# A minibinder against an ASCH domain-containing protein

## The covered surface

The binder covers a surface of an ASCH domain-containing protein formed by a helix near the N-terminus, a stretch near the C-terminus and a few residues from the middle of the chain. The helix presents arginines among nonpolar side chains, while the other segments supply both acidic and basic groups.

Target sequence: MTNPSVSRLWMRFRAANPHAPEDVPLSFHFCDTKDAADICADLVVAGRKQATASSLKELELAGLEVAQPGELFIVTDFGGKAMAVIETTRVDIRRFGEIDEDFARAEGEGDLTLEWWRDAHRAYYQRVLSGSGVAVDDDLMIACEYFRTVMTSDDGAFPLQ

Starting design, a 63-residue minibinder: MISEEAREALEFLDRLLEKYKDDPEFVRDIRRFKADVEHFDRLSEEERAFILKELEEAIKERQ

Structure prediction before any mutation:
């Protein structure tokens, strides 16, 4: 069951954006642990996390599609509380070994270096693709989804926030 | 009428901010409810009632 805060945020979004769809968009949290998910949500709210990198295989296993430019989503914390509305701006399909420092910076995680990014994501893909038959190596196909934060749950609660 | 409803709700939310000022998680929730209420003029009666009901539940959980 979707946390009611998701509906409340969407009501605010639609009130400010009269052309937006009536239906609540897909909501989700990043990462597979509470600490990581909550950190990522805070980075999205801050506008520092502007990209995400799902392997095509994990999307397939979850029955999910690669996002499309213009598509809206609601990012939640680990417990499902709404944190932000994001809009996908660009999607590139790349090999893991081709992902560069500019993308690592756009993802906004860790120390923003490519080295940190590769280590963290290799470990992540190894966990989530364990038993799938897909090798986690430089040929792993990645959906590099860029997005921007278009509203946060805190917008309008304070001047300048 | 919508303006009066929103004004009354915002005044109530300001009193809650003072009452719960030492609870940063709840302060953040109260601020989010304030943002919801600031859009009441663009919301249906059902949507406004949904928001106010959720506020009541959030306060109840704090008690």
């Amino acid at each position: 069951m979707t946390n009611p805060s998701v509906s409340r945020l969407w009501m605010r979004f639609r009130a400010a954006n009269p052309h937006a769809p009536e239906d609540v968009p897909l909501s989700f949290h990043f990462c597979d642990t509470k600490d990581a998910a909550d950190i990522c949500a805070d980075l999205v709210v801050a506008g520092r996390k502007q990209a995400t990198a799902s392997s095509l295989k994990e999307l397939e296993l979850a029955g999910l599609e690669v996002a499309q430019p213009g598509e809206l989503f609601i990012v939640t914390d680990f417990g499902g509380k709404a944190m932000a509305v994001i809009e996908t701006t660009r999607v590139d399909i790349r090999r893991f070994g081709e992902i560069d420092e500019d993308f690592a910076r756009a993802e906004g995680e860790g120390d923003l270096t490519l080295e940190w990014w590769r280590d963290a994501h290799r470990a992540y893909y190894q966990r989530v693709l364990s038993g799938s038959g897909v090798a986690v190596d430089d040929d792993l196909m990645i959906a590099c989804e860029y997005f921007r934060t278009v509203m946060t749950s805190d917008d309008g609660a304070f001047p300048l926030q | 009428m919508i303006s009066e409803e929103a004004r009354e709700a915002l005044e109530f939310l300001d009193r809650l901010l003072e009452k719960y000022k030492d609870d940063p998680e709840f302060v953040r929730d109260i601020r989010r409810f304030k943002a919801d209420v600031e859009h009441f003029d663009r919301l249906s009666e059902e949507e406004r009632a949904f928001i106010l009901k959720e506020l009541e539940e959030a306060i109840k959980e704090r008690q």

Helix 2 of the binder runs from the target's Lys81 and Asp154, past its Arg8 and Arg12, to its Ala15. Binder helix 3 and the preceding loop lie against the target's helix around Pro4, Arg8 and Met11.

All structures here are computed models, and every binding outcome is a prediction drawn from them, not a measurement. Each variant makes one or more swaps in the best design so far, called the reference, and is compared with it. Swaps always denote binder residues.

## The contact face of helices 2 and 3

In the R32Y/F50S variant, the binder's predicted hold on the target is far weaker. In the reference, Arg32 of helix 2 touches the target's Ser153, pairs with its Asp154 and sits near its like-charged Lys81. Phe50 of helix 3 rests on the target's Pro4, Ser7, Arg8 and Met11. The variant cannot be placed reliably on the target. Serine is probably too small and polar to cover the phenylalanine's patch, but the effects of the two swaps cannot be separated.

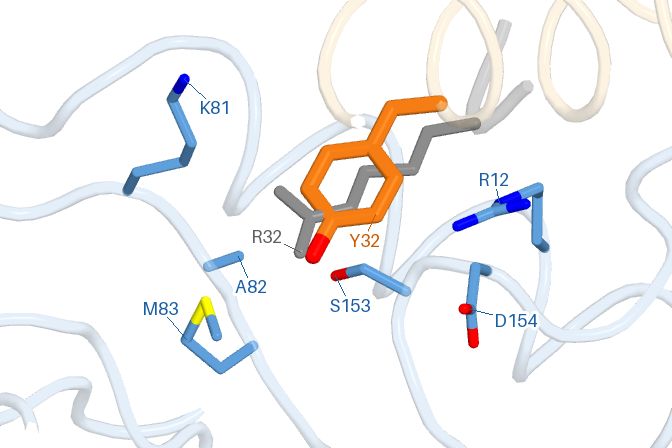
R32Y near the target's Lys81, Ser153 and Asp154, with the old side chain in gray, the new one in orange and target residues in blue. In every panel, a dashed line is a polar contact in that particular model; the description keeps to bonds found in a majority of the models.

Under R42G, interaction with the target is expected to be strongly disfavoured. Binder Arg42, at the end of helix 2, lies against the target's Ala15 and hydrogen-bonds to its backbone. No dependable arrangement emerges for the variant. Glycine removes the side chain that makes both contacts and also tends to loosen helices, so either effect could contribute.

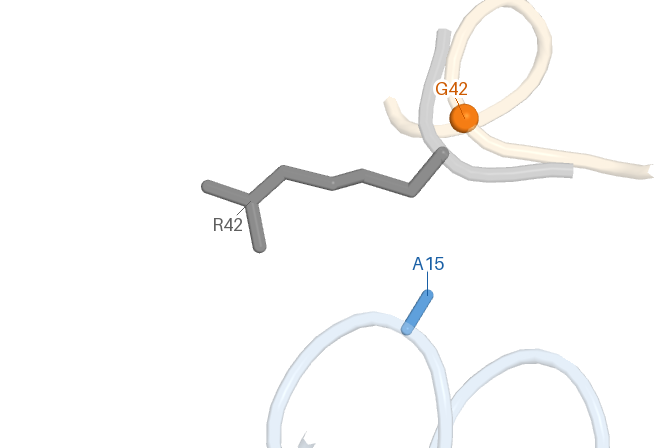
R42G beside the target's Ala15, with the variant laid onto the reference pose.

Under R31E, predicted affinity for the target goes down sharply. Arg31 of binder helix 2 leans on Ala157 and Phe158 in the target's C-terminal loop, whereas the glutamate's partners are uncertain. Its shorter side chain may not reach those residues, and its negative charge may be unwelcome near a loop that carries Asp154 and Asp155.

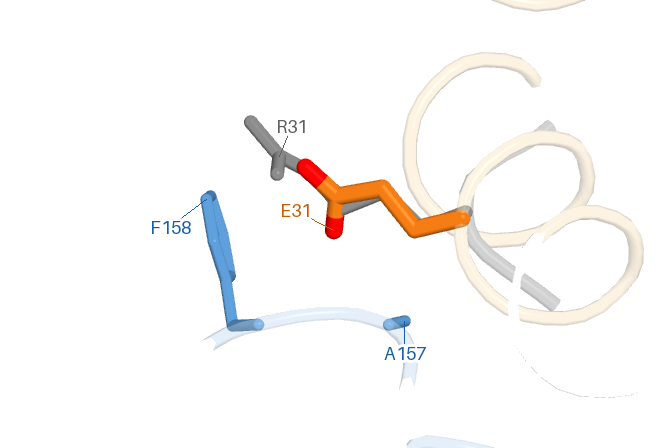
R31E with the target's Ala157 and Phe158, overlaid on the reference pose.

## Around the target's Arg8 and Arg12

Relative to the reference, D36Y/E54D is predicted to bind far worse. Binder Asp36, in helix 2, forms salt bridges with the target's Arg8 and Arg12, and Glu54 of helix 3 lies against the target's Pro4 and Arg8. Tyrosine replaces a compact charge with a bulky neutral ring, while aspartate keeps the charge at position 54 but shortens its reach. Losing the salt bridges is a plausible cause, although the variant yields no trustworthy complex in which to check this.

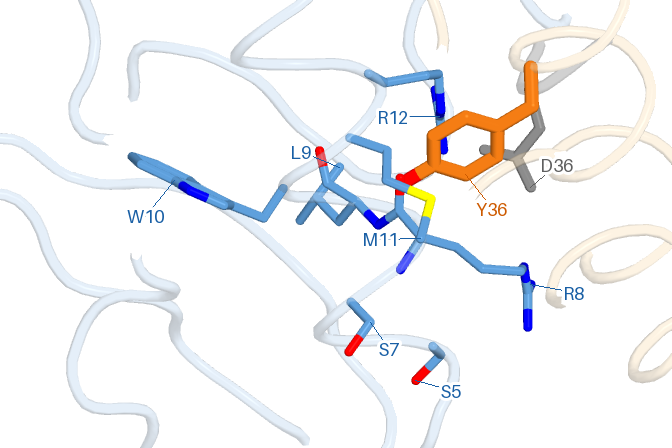
D36Y among the target's Arg8, Leu9, Met11 and Arg12, overlaid on the reference pose.

As a variant of the reference, D36Q/E38H is a much weaker binder in the model. Glutamine can form hydrogen bonds but lacks the charge with which binder Asp36 engages the target's arginines. Glu38, also in helix 2, only grazes the target's Gly156 in the reference. The new contacts are unresolved, so a need for the acid at position 36 remains an inference, and the histidine may share the blame.

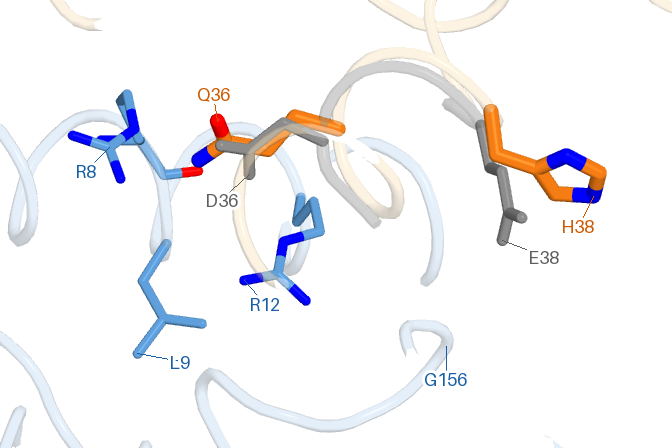
D36Q/E38H with the target's Arg8, Leu9, Arg12 and Gly156, superposed on the reference pose.

With R31F/F33R, computed binding to the target gets much worse. The swaps replace two helix 2 residues: Arg31, which meets the target's Ala157 and Phe158, and Phe33, which lies against its Arg8. An arginine at position 33 would bring positive charge next to that target arginine and might repel it. The variant has no well-defined binding mode, however, and neither swap is tested alone.

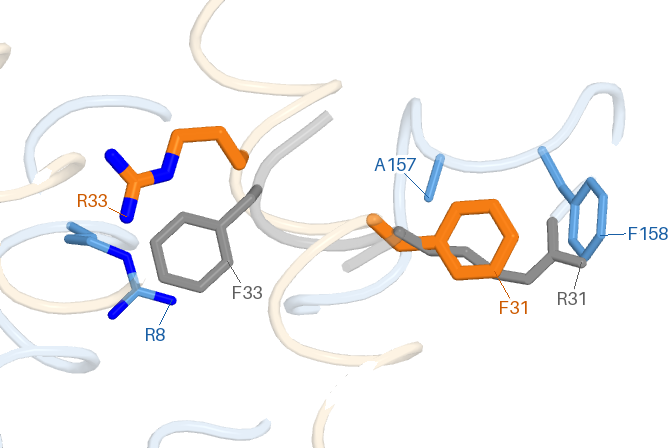
R31F/F33R with the target's Arg8, Ala157 and Phe158, laid onto the reference pose.

In the D36W/H39F variant, the binder's modelled hold on the target is far weaker. In the reference, His39 of helix 2 touches the target's Arg12 and Ala15, one turn from binder Asp36. Where the new rings would settle is unclear. Tryptophan cannot replace the aspartate's salt bridges and may crowd the target's arginines, so the result says little about phenylalanine at position 39 by itself.

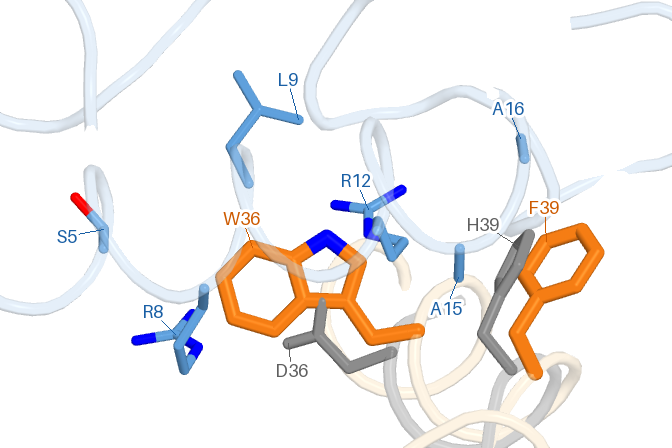
D36W/H39F near the target's Arg8, Arg12, Ala15 and Ala16, overlaid on the reference pose.

## Beside the target's C-terminal loop

Under R32K/R42K, interaction with the target is predicted to be strongly disfavoured. Both swaps preserve positive charge, yet the variant finds no reliable placement. Lysine lacks arginine's flat guanidinium group and offers fewer hydrogen-bond donors. It may therefore fail to reproduce the contacts of binder Arg32 with the target's Ser153 and Asp154, or those of binder Arg42 with the target's Ala15.

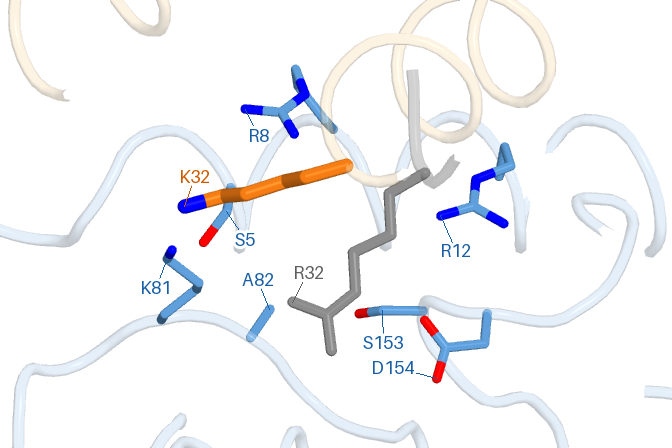
R32K near the target's Lys81, Ser153 and Asp154, superposed on the reference pose.

Under R31Q/A35S, computed affinity goes down steeply. Ala35 of binder helix 2 fits against the target's Arg12, Gly156 and Ala157, next to the spot that binder Arg31 covers. Serine adds a hydroxyl that may lack a partner there, and glutamine shortens and neutralises position 31. The modelled complex is too uncertain to distinguish these explanations, and the starting design remains the reference.

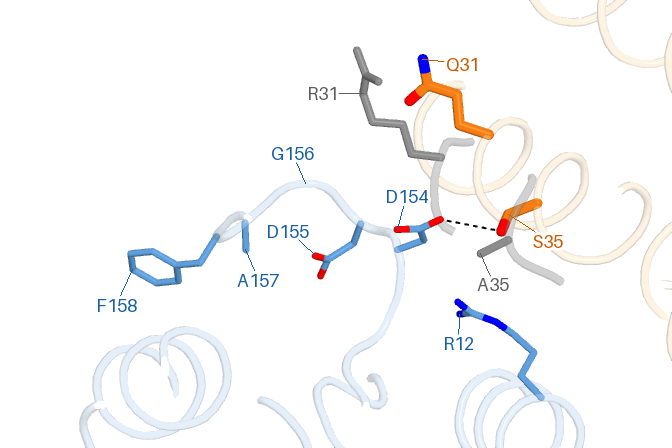
R31Q/A35S with the target's Arg12 and its residues Asp154 to Phe158.

Relative to the reference, R32M/S44T probably binds better, according to the model. Binder Met32 keeps the contact with the target's Ser153 and adds contacts with its Ser5, Arg8 and Leu9. It gives up the salt bridge to the target's Asp154, but position 32 no longer holds a positive charge near the target's Lys81. Binder position 44, in the loop, makes no persistent contact as serine or threonine, so the flexible, nonpolar methionine is the likelier cause, though it is not isolated.

Nearby, binder Arg28 trades its salt bridge with the target's Asp154 for one with Asp77, touching the target's Met83 and approaching its Lys81. Binder Arg31 and Ala35 lose contact with the target's Phe158 and Arg12, respectively. Both swaps are carried forward into the new reference.

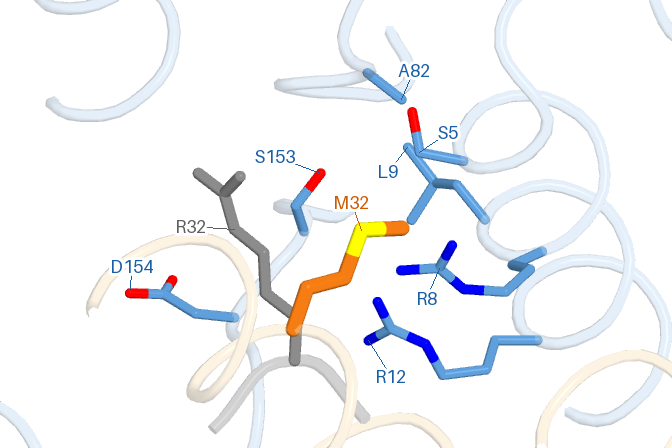
R32M among the target's Ser5, Arg8, Leu9, Ser153 and Asp154.

## Over the target's Met11

As a variant of the reference, L43F is predicted to be about equally effective as a binder. Leu43, in the binder's loop, touches the target's Met11, and phenylalanine extends this to the target's Arg12 and Ala15. Binder Ile51 meanwhile shifts from the target's Arg8 to its Met11. The wider contact brings no evident gain, for reasons the contacts do not reveal, and leucine is retained.

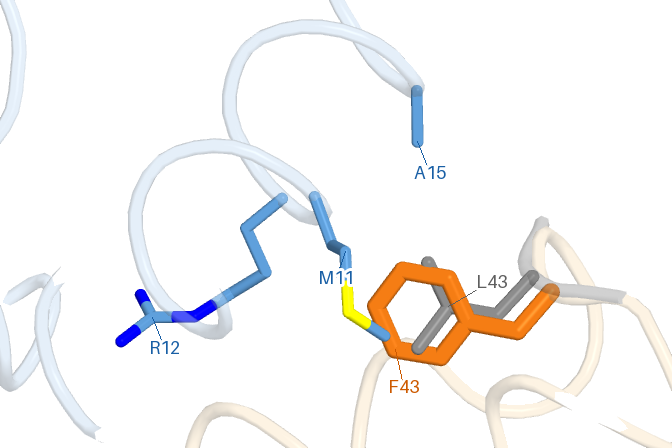
L43F with the target's Met11, Arg12 and Ala15.

With E47H, predicted binding gets much worse. Glu47 of binder helix 3 rests on the target's Met11, and histidine does the same, so the contacts do not explain the drop. Glu47 pairs with the target's Arg14 in the starting design, which hints that negative charge helps here, but that salt bridge is not seen in the current reference.

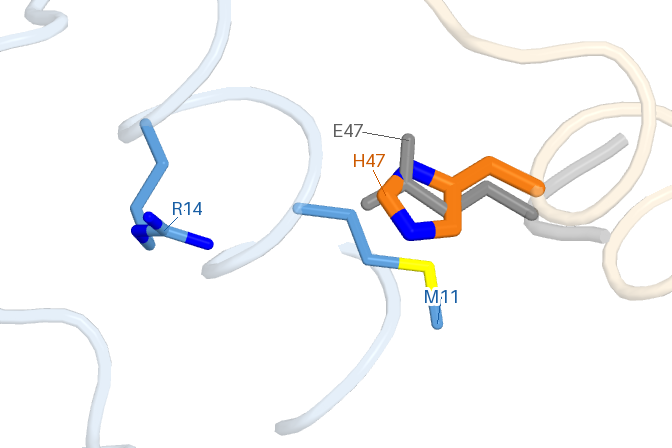
E47H beside the target's Met11 and Arg14.

## Between the target's helix and C-terminal loop

In the H39Y variant, the binder's predicted hold on the target is stronger. In the reference, binder His39 touches only the target's Arg12. Tyrosine keeps that contact and reaches Ala15 and Ala16 on the target's helix, as well as Gly156 and Ala157 in its loop. These small residues leave room for a long aromatic side chain, which plausibly helps by spanning both segments. The swap joins R32M/S44T in the reference.

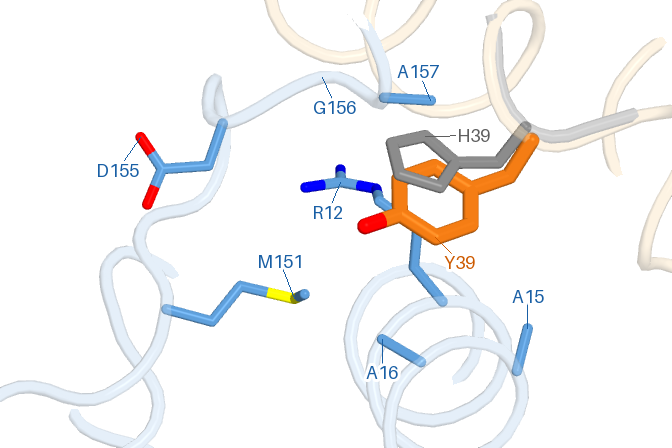
H39Y among the target's Arg12, Ala15, Ala16, Gly156 and Ala157.

Under Y39N, interaction with the target is expected to be disfavoured. Asparagine retains only the target's Arg12 from among the tyrosine's partners, and binder Glu38 loses its contact with the target's Gly156. The short polar side chain appears unable to bridge the target's helix and loop, and the reference keeps Tyr39.

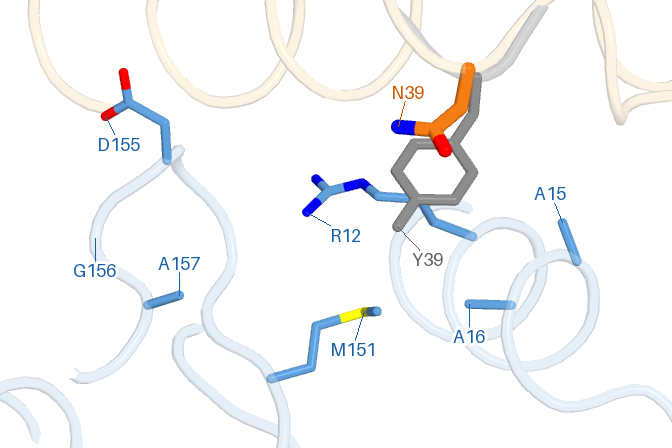
Y39N with the target's Arg12, Ala15, Ala16, Gly156 and Ala157.

Under M32E, modelled affinity goes down sharply. Binder Glu32 forms salt bridges with the target's Arg8 and Lys81, hydrogen-bonds to its Ser153 and lies against its Ser153 and Asp154. However, the methionine's packing against the target's Ser5, Arg8 and Leu9 disappears. Binder Arg28 also loses its salt bridge with the target's Asp77, and binder Ala35 its contact with the target's Asp154. The new polar bonds probably fail to repay these losses and the cost of stripping water from a carboxylate beside another acid. Met32 stays.

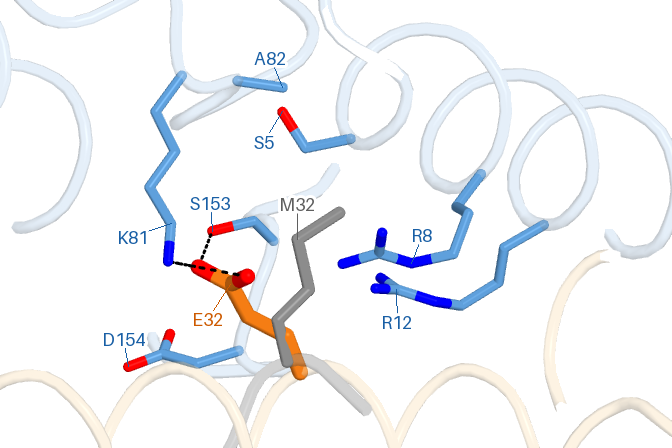
M32E near the target's Arg8, Lys81, Ser153 and Asp154.

Relative to the reference, Y39L is predicted to bind far worse. Leucine touches the target's Arg12 but none of the tyrosine's other partners. Binder Glu38 parts from the target's Gly156, and binder Phe50 from the target's Pro4. Nonpolar character alone thus seems insufficient at position 39, where reach and a flat shape may matter more. The contacts leave it uncertain why leucine fares worse than asparagine.

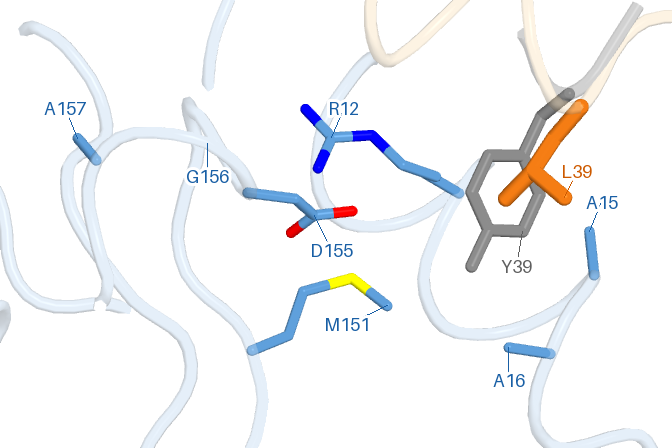
Y39L with the target's Arg12, Ala15, Ala16, Gly156 and Ala157.

## The interface as a whole

The best design overall carries R32M/H39Y/S44T. It is predicted to bind far better than the starting design, and its interface is modelled with confidence.

Final sequence: MISEEAREALEFLDRLLEKYKDDPEFVRDIRMFKADVEYFDRLTEEERAFILKELEEAIKERQ

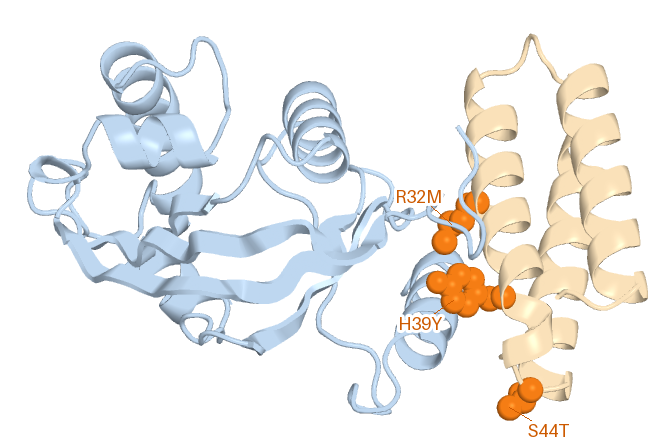
The final complex, with the target in pale blue, the binder in pale orange and the side chains that differ from the start as orange spheres.

The predictions favour a binder whose helix 2 joins the target's N-terminal helix to its C-terminal loop. At binder position 32 they favour a flexible nonpolar side chain, methionine, reaching the target's Ser5, Arg8 and Leu9. At position 39 they favour tyrosine, spanning from the target's Arg12 to its Ala157. Between these, binder Asp36 pairs with the target's Arg8 and Arg12, and on helix 3, Phe50 covers the target's patch from Pro4 to Met11. The small acid and the aromatic ring both appear worth keeping, although each is replaced only alongside another swap.

At the edges, binder Arg28 and Asp29 complement the target's Asp77 and Lys81, and binder Glu38 hydrogen-bonds to the backbone of the target's Ala157 and Phe158. Over the target's Met11, binder position 43 accepts leucine or phenylalanine, while position 47 does much better with glutamate than with histidine.

The predictions argue against glutamate at binder position 32, despite its salt bridges, and against asparagine or leucine at position 39. In the starting design they also disfavour glutamate at position 31 and glycine at position 42, although neither original arginine is a steady contact in the final model.